The target was a CYTH domain-containing protein, possibly a single domain of a longer chain. Its binding site, approached here by a nanobody (VHH), combined several strands with their neighboring loops.

Target sequence: MSTQHPPTYQQVTGTPSSEQHAASGQETLVLDGRTIISAQEPFHVLYELNTSPCDAITRACDLHKVRYQLSRADGEGQVRNRLDHIYTFKEKSTFSLRDLRKHVLIEGKTSQKRTYKETLLSSGTTGWTSCTADGHFTARIPITDRLKSSSQIVWKSPDGTTAALEARPKRRADGSLTGLAQLNVEAPLKAKDLDLLVACWMARLWRESKARLDEQLPSHKWKNFKKLARYQRNMARLGGGYAAAF

Starting nanobody: QVQLVESGGGLVQAGGSLRLSCAASGFTFSDYAMAWFRRAPGKEREFVAAILMSGDIAFYTDSVKGRFTISRDHAKNTVSLQMNSLRPEDTAVYYCAAAKKYSRLNLPEEYQYWGQGTRVTVSA

Backbone model:
């Protein structure tokens, strides 16, 4: 067995401690297109999506967790990776005219004997700059920061502690990115809790970006674009051989 | 053919500054993450810095944080490394590298294209 690319301590020990504290102090996650990368050395790709949430026009997004394993089959003991499909985000219609919030179903998947529970993410009444996954995480811009154009979104655990600070993507007037979305994890989290926090973060970005795109497109072009995106998602769902990304 | 050509190496006293440049050709520059690696005498290549395709996010090894700055210029297809507060232990051959697909940015194996290197010597 080679150790040139040592796994995390939890992977090396082989104990049931596969749960990972994401930040044994502080850790920054960066979204680059559809890829989520740790800003701490060795700068692992931690998650991948089937489409960029910042440019997504689809009704669903898939989140995959990257698993790193030592492999002797390669002859050099190199670390290899595997993509585990852990969540799918789907829009949910509200059934109540008095509920002004919008909803995303974070549908859990089973991968490698790990089952991810379904979670509902609900927006605030003013949109997706705030959101709640009941019993898990709440995100909002602090009242003192709501007038700032670059304010961070604060993610909190159920006990009220700060789990993470989100920096939203920055854009020019033409919509091109000048700054990537980031999540600064502020507290230790079990591996499944971090996975859900990342899912909530991606779902929030996905819905916020769709709202921006809806405002920019002329009504007739947007209707045609929505029809095409819906068609492509339906074909991917039916296993029609199309890529899930649009 | 793909080429990465480093320049800007040389001899500098400790505490000094140096700016390395890497000119890229033969591929779509904006599709690649760019990195600098270095090889000190008697050592293996080590990661120095990387910059993602957008140019908005850079990563640094701990020993150079706060002293080195990686940047890229999409109009000129160049990546640069500004090295300040240089130390004798920064003495190495510096290599430019490019990767389109990667799992870990600090592994040399993840990079598809490499320059020939430029020598940096920092005297005490």
């Amino acid at each position: 067995m080679s150790t040139q690319h040592p796994p995390t301590y939890q992977q090396v020990t082989g104990t049931p401690s596969s749960e990972q504290h994401a930040a044994s102090g502080q850790e920054t996650l960066v979204l680059d297109g559809r890829t989520i990368i740790s800003a701490q050395e060795p700068f692992h790709v931690l998650y991948e999506l089937n489409t960029s949430p910042c440019d997504a026009i689809t009704r669903a997004c898939d989140l995959h967790k990257v698993r790193y394993q030592l492999s002797r089959a390669d002859g050099e003991g190199q670390v290899r990776n595997r993509l585990d499909h852990i969540y799918t985000f789907k829009e949910k219609s509200t059934f109540s005219l008095r509920d002004l919030r919008k909803h995303v179903l974070i549908e859990g998947k089973t991968s490698q004997k790990r089952t991810y529970k379904e979670t509902l993410l609900s927006s605030g009444t003013t949109g997706w700059t705030s959101c709640t996954a009941d019993g898990h995480f709440t995100a909002r811009i602090p009242i003192t920061d709501r007038l700032k154009s670059s304010s961070q979104i604060v993610w909190k655990s159920p006990d009220g502690t700060t789990a993470a600070l989100e920096a939203r993507p920055k854009r020019r007037a033409d919509g091109s990115l000048t700054g990537l979305a980031q999540l600064n994890v502020e507290a230790p989290l079990k591996a499944k809790d971090l996975d859900l926090l990342v899912a909530c973060w991606m779902a929030r970005l996905w819905r916020e970006s769709k709202a921006r795109l809806d405002e920019q497109l002329p009504s007739h072009k947007w209707k045609n674009f929505k029809k095409l995106a819906r068609y492509q998602r339906n074909m991917a769902r039916l296993g029609g051989g199309y890529a899930a990304a649009f | 053919q793909v080429q990465l050509v480093e320049s800007g190496g040389g001899l500098v006293q400790a505490g000094g500054s140096l700016r390395l440049s890497c000119a890229a050709s033969g591929f779509t520059f904006s599709d690649y993450a760019m990195a600098w690696f270095r090889r000190a005498p008697g050592k293996e290549r080590e990661f120095v810095a990387a910059i993602l395709m957008s140019g908005d996010i850079a990563f640094y090894t701990d020993s150079v944080k706060g002293r080195f700055t990686i940047s890229r210029d999409h109009a000129k297809n160049t990546v640069s490394l500004q090295m300040n507060s240089l130390r004798p232990e920064d003495t190495a051959v510096y290599y430019c590298a490019a990767a389109k697909k990667y799992s870990r940015l600090n592994l040399p194996e993840e990079y598809q294209y490499w320059g020939q290197g430029t020598r940096v010597t920092v005297s005490a």

All structures and binding effects described here, however plausible, were computed rather than measured. Residues are numbered sequentially along each chain, not by an antibody scheme.

In the starting model, the nanobody's CDR2 loop lay against target Val30, Asp32, Ile37, Ala39, Phe43 and Leu180. Its CDR3 followed the target loop from Glu41 to Val45 and reached Tyr68, Val79 and Asn81. Each variant was made from, and compared with, the best design so far, called the parent sequence.

Changing Phe59 to Ala in CDR2 was predicted to be damaging. The phenyl ring had rested against target Ala39 and Phe43, and without it the nanobody could not be placed reliably. A methyl group was probably too small to cover this nonpolar patch. Phe59 was retained.

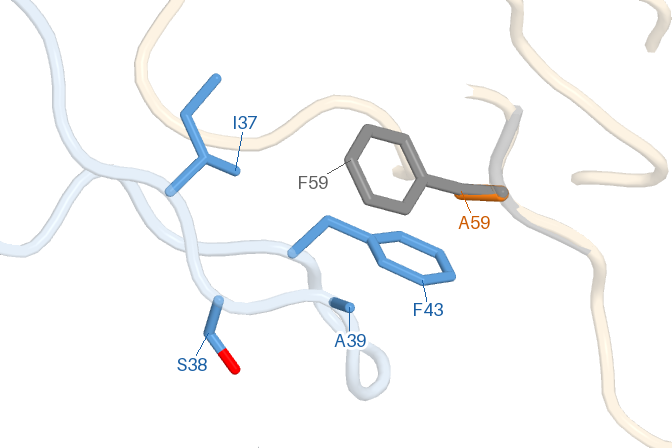
Phe59 to Ala, laid onto the parent pose, with the old side chain gray, the new one orange, and target Ile37, Ser38, Ala39 and Phe43 blue. Dashes in these pictures mark polar contacts in a single prediction; the description keeps to bonds found in a majority of the models.

The variant with Leu107 to His in CDR3 came out behind in the prediction and was set aside. Leu107 had made no consistent contact with the target, yet the histidine variant had no dependable binding orientation. The contacts did not explain this result.

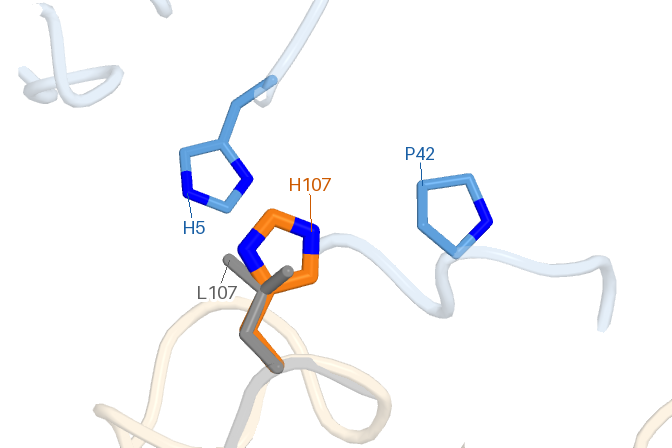
Leu107 to His, laid onto the parent pose, with target His5 and Pro42.

At the same position, Leu107 to Asn was predicted to be tolerated. The nanobody shifted on the target, but asparagine, like leucine, found no lasting partner there. Leucine itself was therefore apparently dispensable. With no gain, the parent sequence stayed as it was.

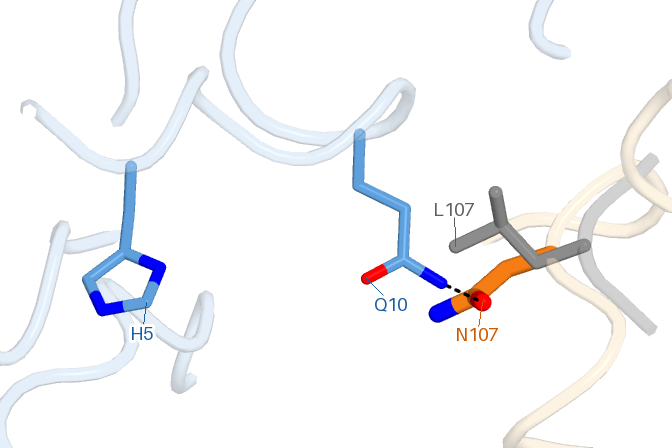
Leu107 to Asn, with target His5 and Gln10.

The calculation disfavored Leu105 to Ala in CDR3. Leucine had leaned on target Phe43, and the shortened variant gave no convincing model of the complex, so it was dropped. Nanobody Phe47 and Phe59 touched the same target ring, suggesting a hydrophobic cluster that depended on large side chains to exclude water.

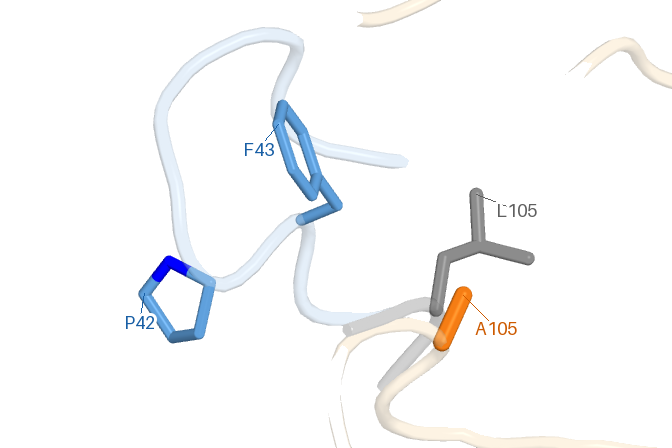
Leu105 to Ala, laid onto the parent pose, with target Pro42 and Phe43.

Ser103 to Leu, also in CDR3, was far superior by the score. Serine had formed a hydrogen bond with target Asn81, whereas leucine lay against that residue. The hydrogen bonds from the nanobody backbone to target Tyr68 and to the backbone of target Val45 were preserved.

The nanobody also settled differently: in CDR2, Leu52 and Ser54 now touched target Leu180, and Asp56 hydrogen-bonded to its backbone. The benefit may thus have come from both fuller local packing and a better fit farther away. Giving up a hydrogen bond can cost little, since its polar groups must shed water to form it. This variant became the parent sequence.

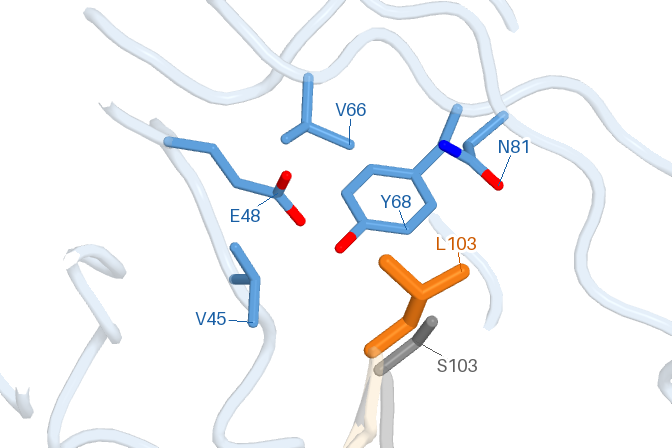
Ser103 to Leu, with target Val45, Glu48, Val66, Tyr68 and Asn81.

On that background, Ser54 to Leu in CDR2 was predicted to be advantageous. Serine had reached only target Leu180, while leucine extended along Leu177, Thr178, Gly179 and Leu180. A hydrogen bond also appeared between framework Thr61 and target Glu41. The larger nonpolar side chain probably helped by burying more of the target loop, and the change was carried forward alongside Leu103.

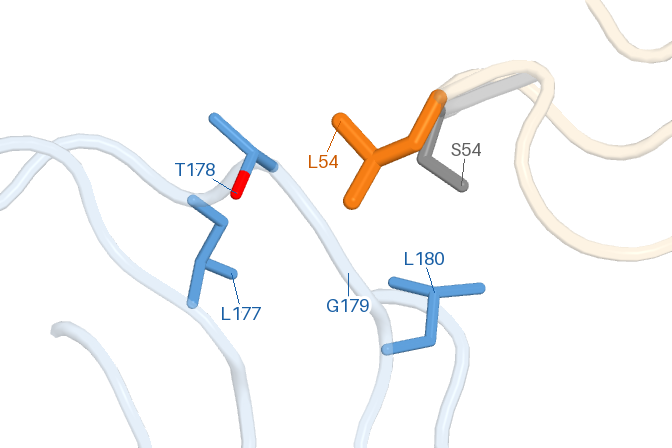
Ser54 to Leu, with target Leu177, Thr178, Gly179 and Leu180.

A variant carrying Ile57 to Arg in CDR2 was inferior by the score. Isoleucine had fitted against target Val30, Leu180 and Gln182. Arginine still touched Val30 and formed a hydrogen bond to Gln182, but no longer met Leu180. The new bond presumably did not repay the cost of confining a long, charged side chain on a largely nonpolar surface. Ile57 was kept.

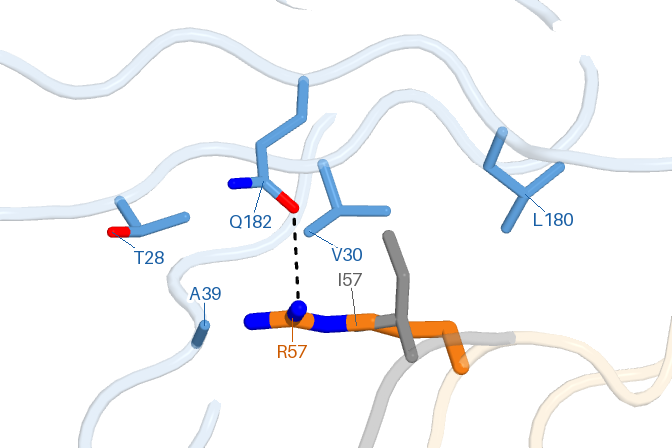
Ile57 to Arg, with target Val30, Leu180 and Gln182 among the residues shown.

Ile57 to Ser was predicted to be harmful and was not adopted. Serine only grazed the target residues that isoleucine had covered. Elsewhere, nanobody Phe59 gained contact with target Val30, while nanobody Leu54 lost contact with target Thr178. A small polar residue seemed to leave this part of the interface underfilled.

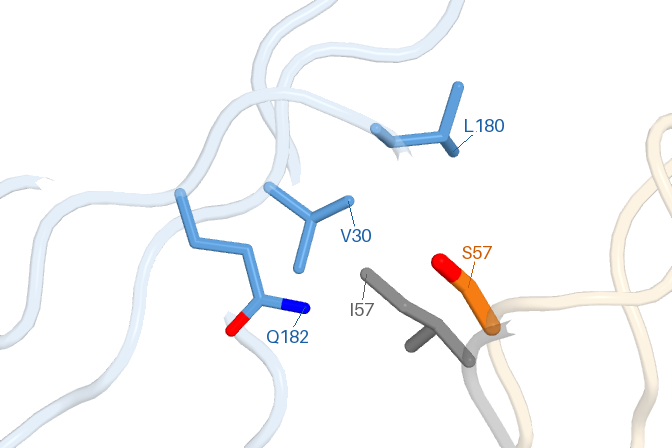
Ile57 to Ser, with target Val30, Leu180 and Gln182.

In CDR3, Leu107 to Gly came out about level in the prediction, leaving the parent sequence unchanged. Neither residue engaged the target persistently. Removing the side chain altogether supported the view that it contributed little to the interface, although the penalty for histidine remained unexplained.

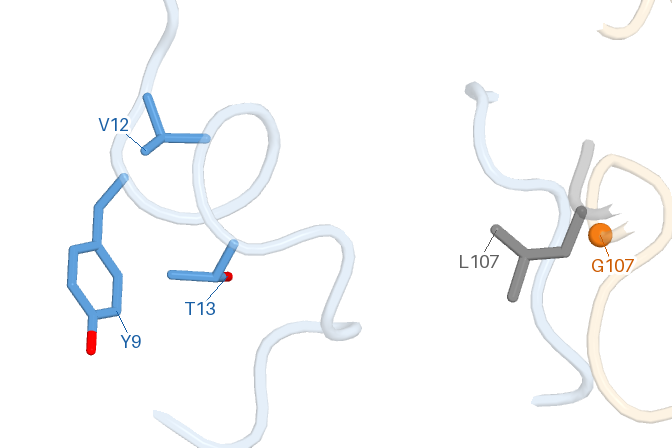
Leu107 to Gly, with target Tyr9, Val12 and Thr13.

The adjacent change, Asn106 to Ser, was predicted to be harmless. Asparagine had hydrogen-bonded to target Glu41 and touched Pro42 and Phe43. Serine lost that bond but stayed against these residues, and its backbone bonded to that of Pro42. Nanobody Asp56, Phe59 and Arg104 also gained contacts with target Leu180, Val30 and Val79, respectively. Gains and losses may have balanced, and Asn106 remained in place.

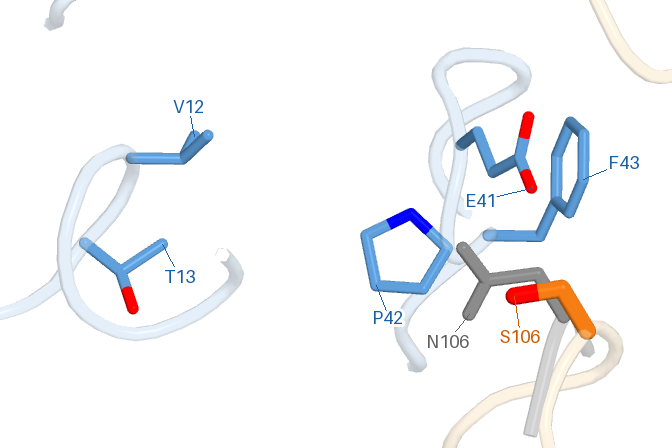
Asn106 to Ser, with target Glu41, Pro42 and Phe43 among the residues shown.

Changing Leu103 to Thr was disfavored by the calculation. Threonine preserved the backbone hydrogen bonds to target Val45 and Tyr68 but lacked leucine's packing against Tyr68 and Asn81. Because serine, threonine and leucine all made those backbone bonds, leucine's advantage most likely lay in its longer nonpolar side chain. The parent sequence kept Leu103.

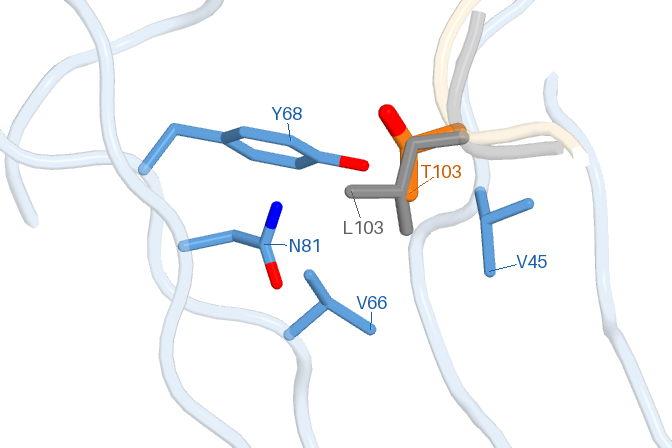
Leu103 to Thr, with target Val45, Val66, Tyr68 and Asn81.

With Met53 to Arg in CDR2, the nanobody came out ahead in the prediction. Methionine had scarcely reached target Asp32, whereas arginine formed a salt bridge with it. Nanobody Asp56 gained contact with target Leu180, and the hydrogen bond from framework Thr61 to target Glu41 disappeared. Arginine probably suited this position because it met an opposite charge, a partner it had lacked at position 57. The change entered the parent sequence.

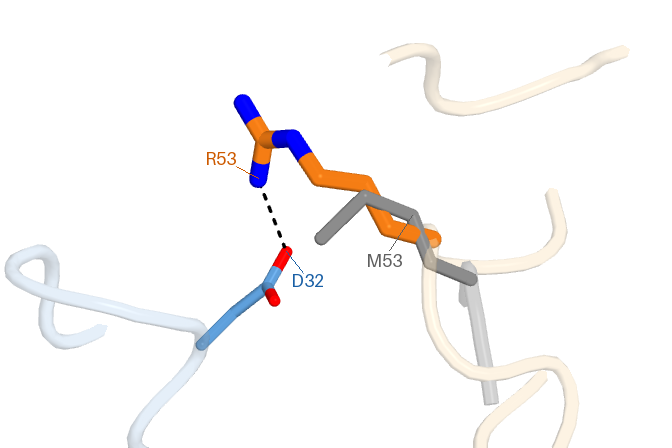
Met53 to Arg, with target Asp32.

Leu105 to Asp in CDR3 was predicted to be severely damaging and was rejected. In the parent sequence, leucine lay against target Phe43 while its backbone was hydrogen-bonded to the target backbone at Pro42 and Phe43. With aspartate, no trustworthy arrangement of the complex emerged. Like alanine, it removed nonpolar bulk, and it probably added the cost of burying a negative charge beside an aromatic ring.

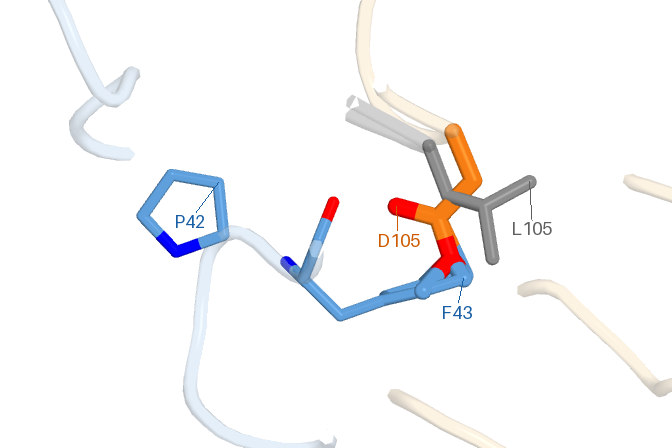
Leu105 to Asp, laid onto the parent pose, with target Pro42 and Phe43.

The calculation neither favored nor disfavored Ile57 to Thr in CDR2, so isoleucine stayed. Threonine held the contact with target Val30 while giving up those with Leu180 and Gln182, which were evidently not essential. Unlike serine and arginine, threonine shares isoleucine's branching at the beta carbon, suggesting that a compact, branched shape against Val30 was what mattered.

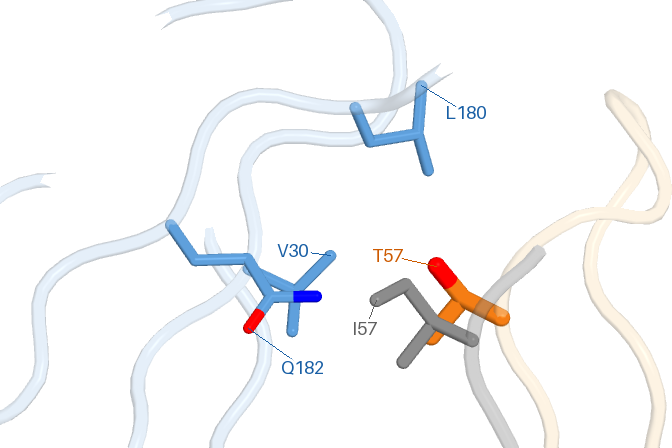
Ile57 to Thr, with target Val30, Leu180 and Gln182.

The best design overall combined Ser103 to Leu, Ser54 to Leu and Met53 to Arg. It was far superior to the starting nanobody by the score, and its interface was predicted with confidence.

Final nanobody: QVQLVESGGGLVQAGGSLRLSCAASGFTFSDYAMAWFRRAPGKEREFVAAILRLGDIAFYTDSVKGRFTISRDHAKNTVSLQMNSLRPEDTAVYYCAAAKKYLRLNLPEEYQYWGQGTRVTVSA

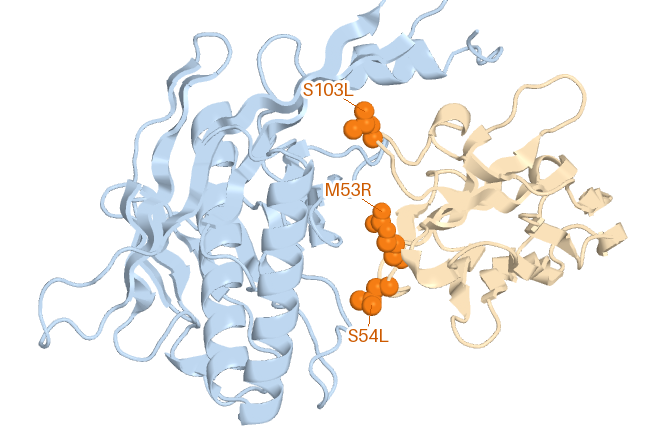
The final complex, with the target pale blue, the nanobody pale orange, and side chains that differ from the start as orange spheres.

Taken together, the predictions favored a binder that surrounded target Phe43 with large nonpolar side chains, notably Phe59 and Leu105. In CDR3, they favored leucine at position 103, set against target Tyr68 and Asn81 with its backbone bonded to Val45. In CDR2, they favored leucine at 54 along target Leu177 to Leu180, arginine at 53 opposite target Asp32, and a beta-branched residue, isoleucine or threonine, at 57 against target Val30.

Nanobody position 106 accepted serine, and 107 accepted asparagine or glycine, though not histidine. The other choices to avoid in the binder, as predicted, were alanine at 59 or 105, serine or threonine at 103, serine or arginine at 57, and above all aspartate at 105, beside target Phe43.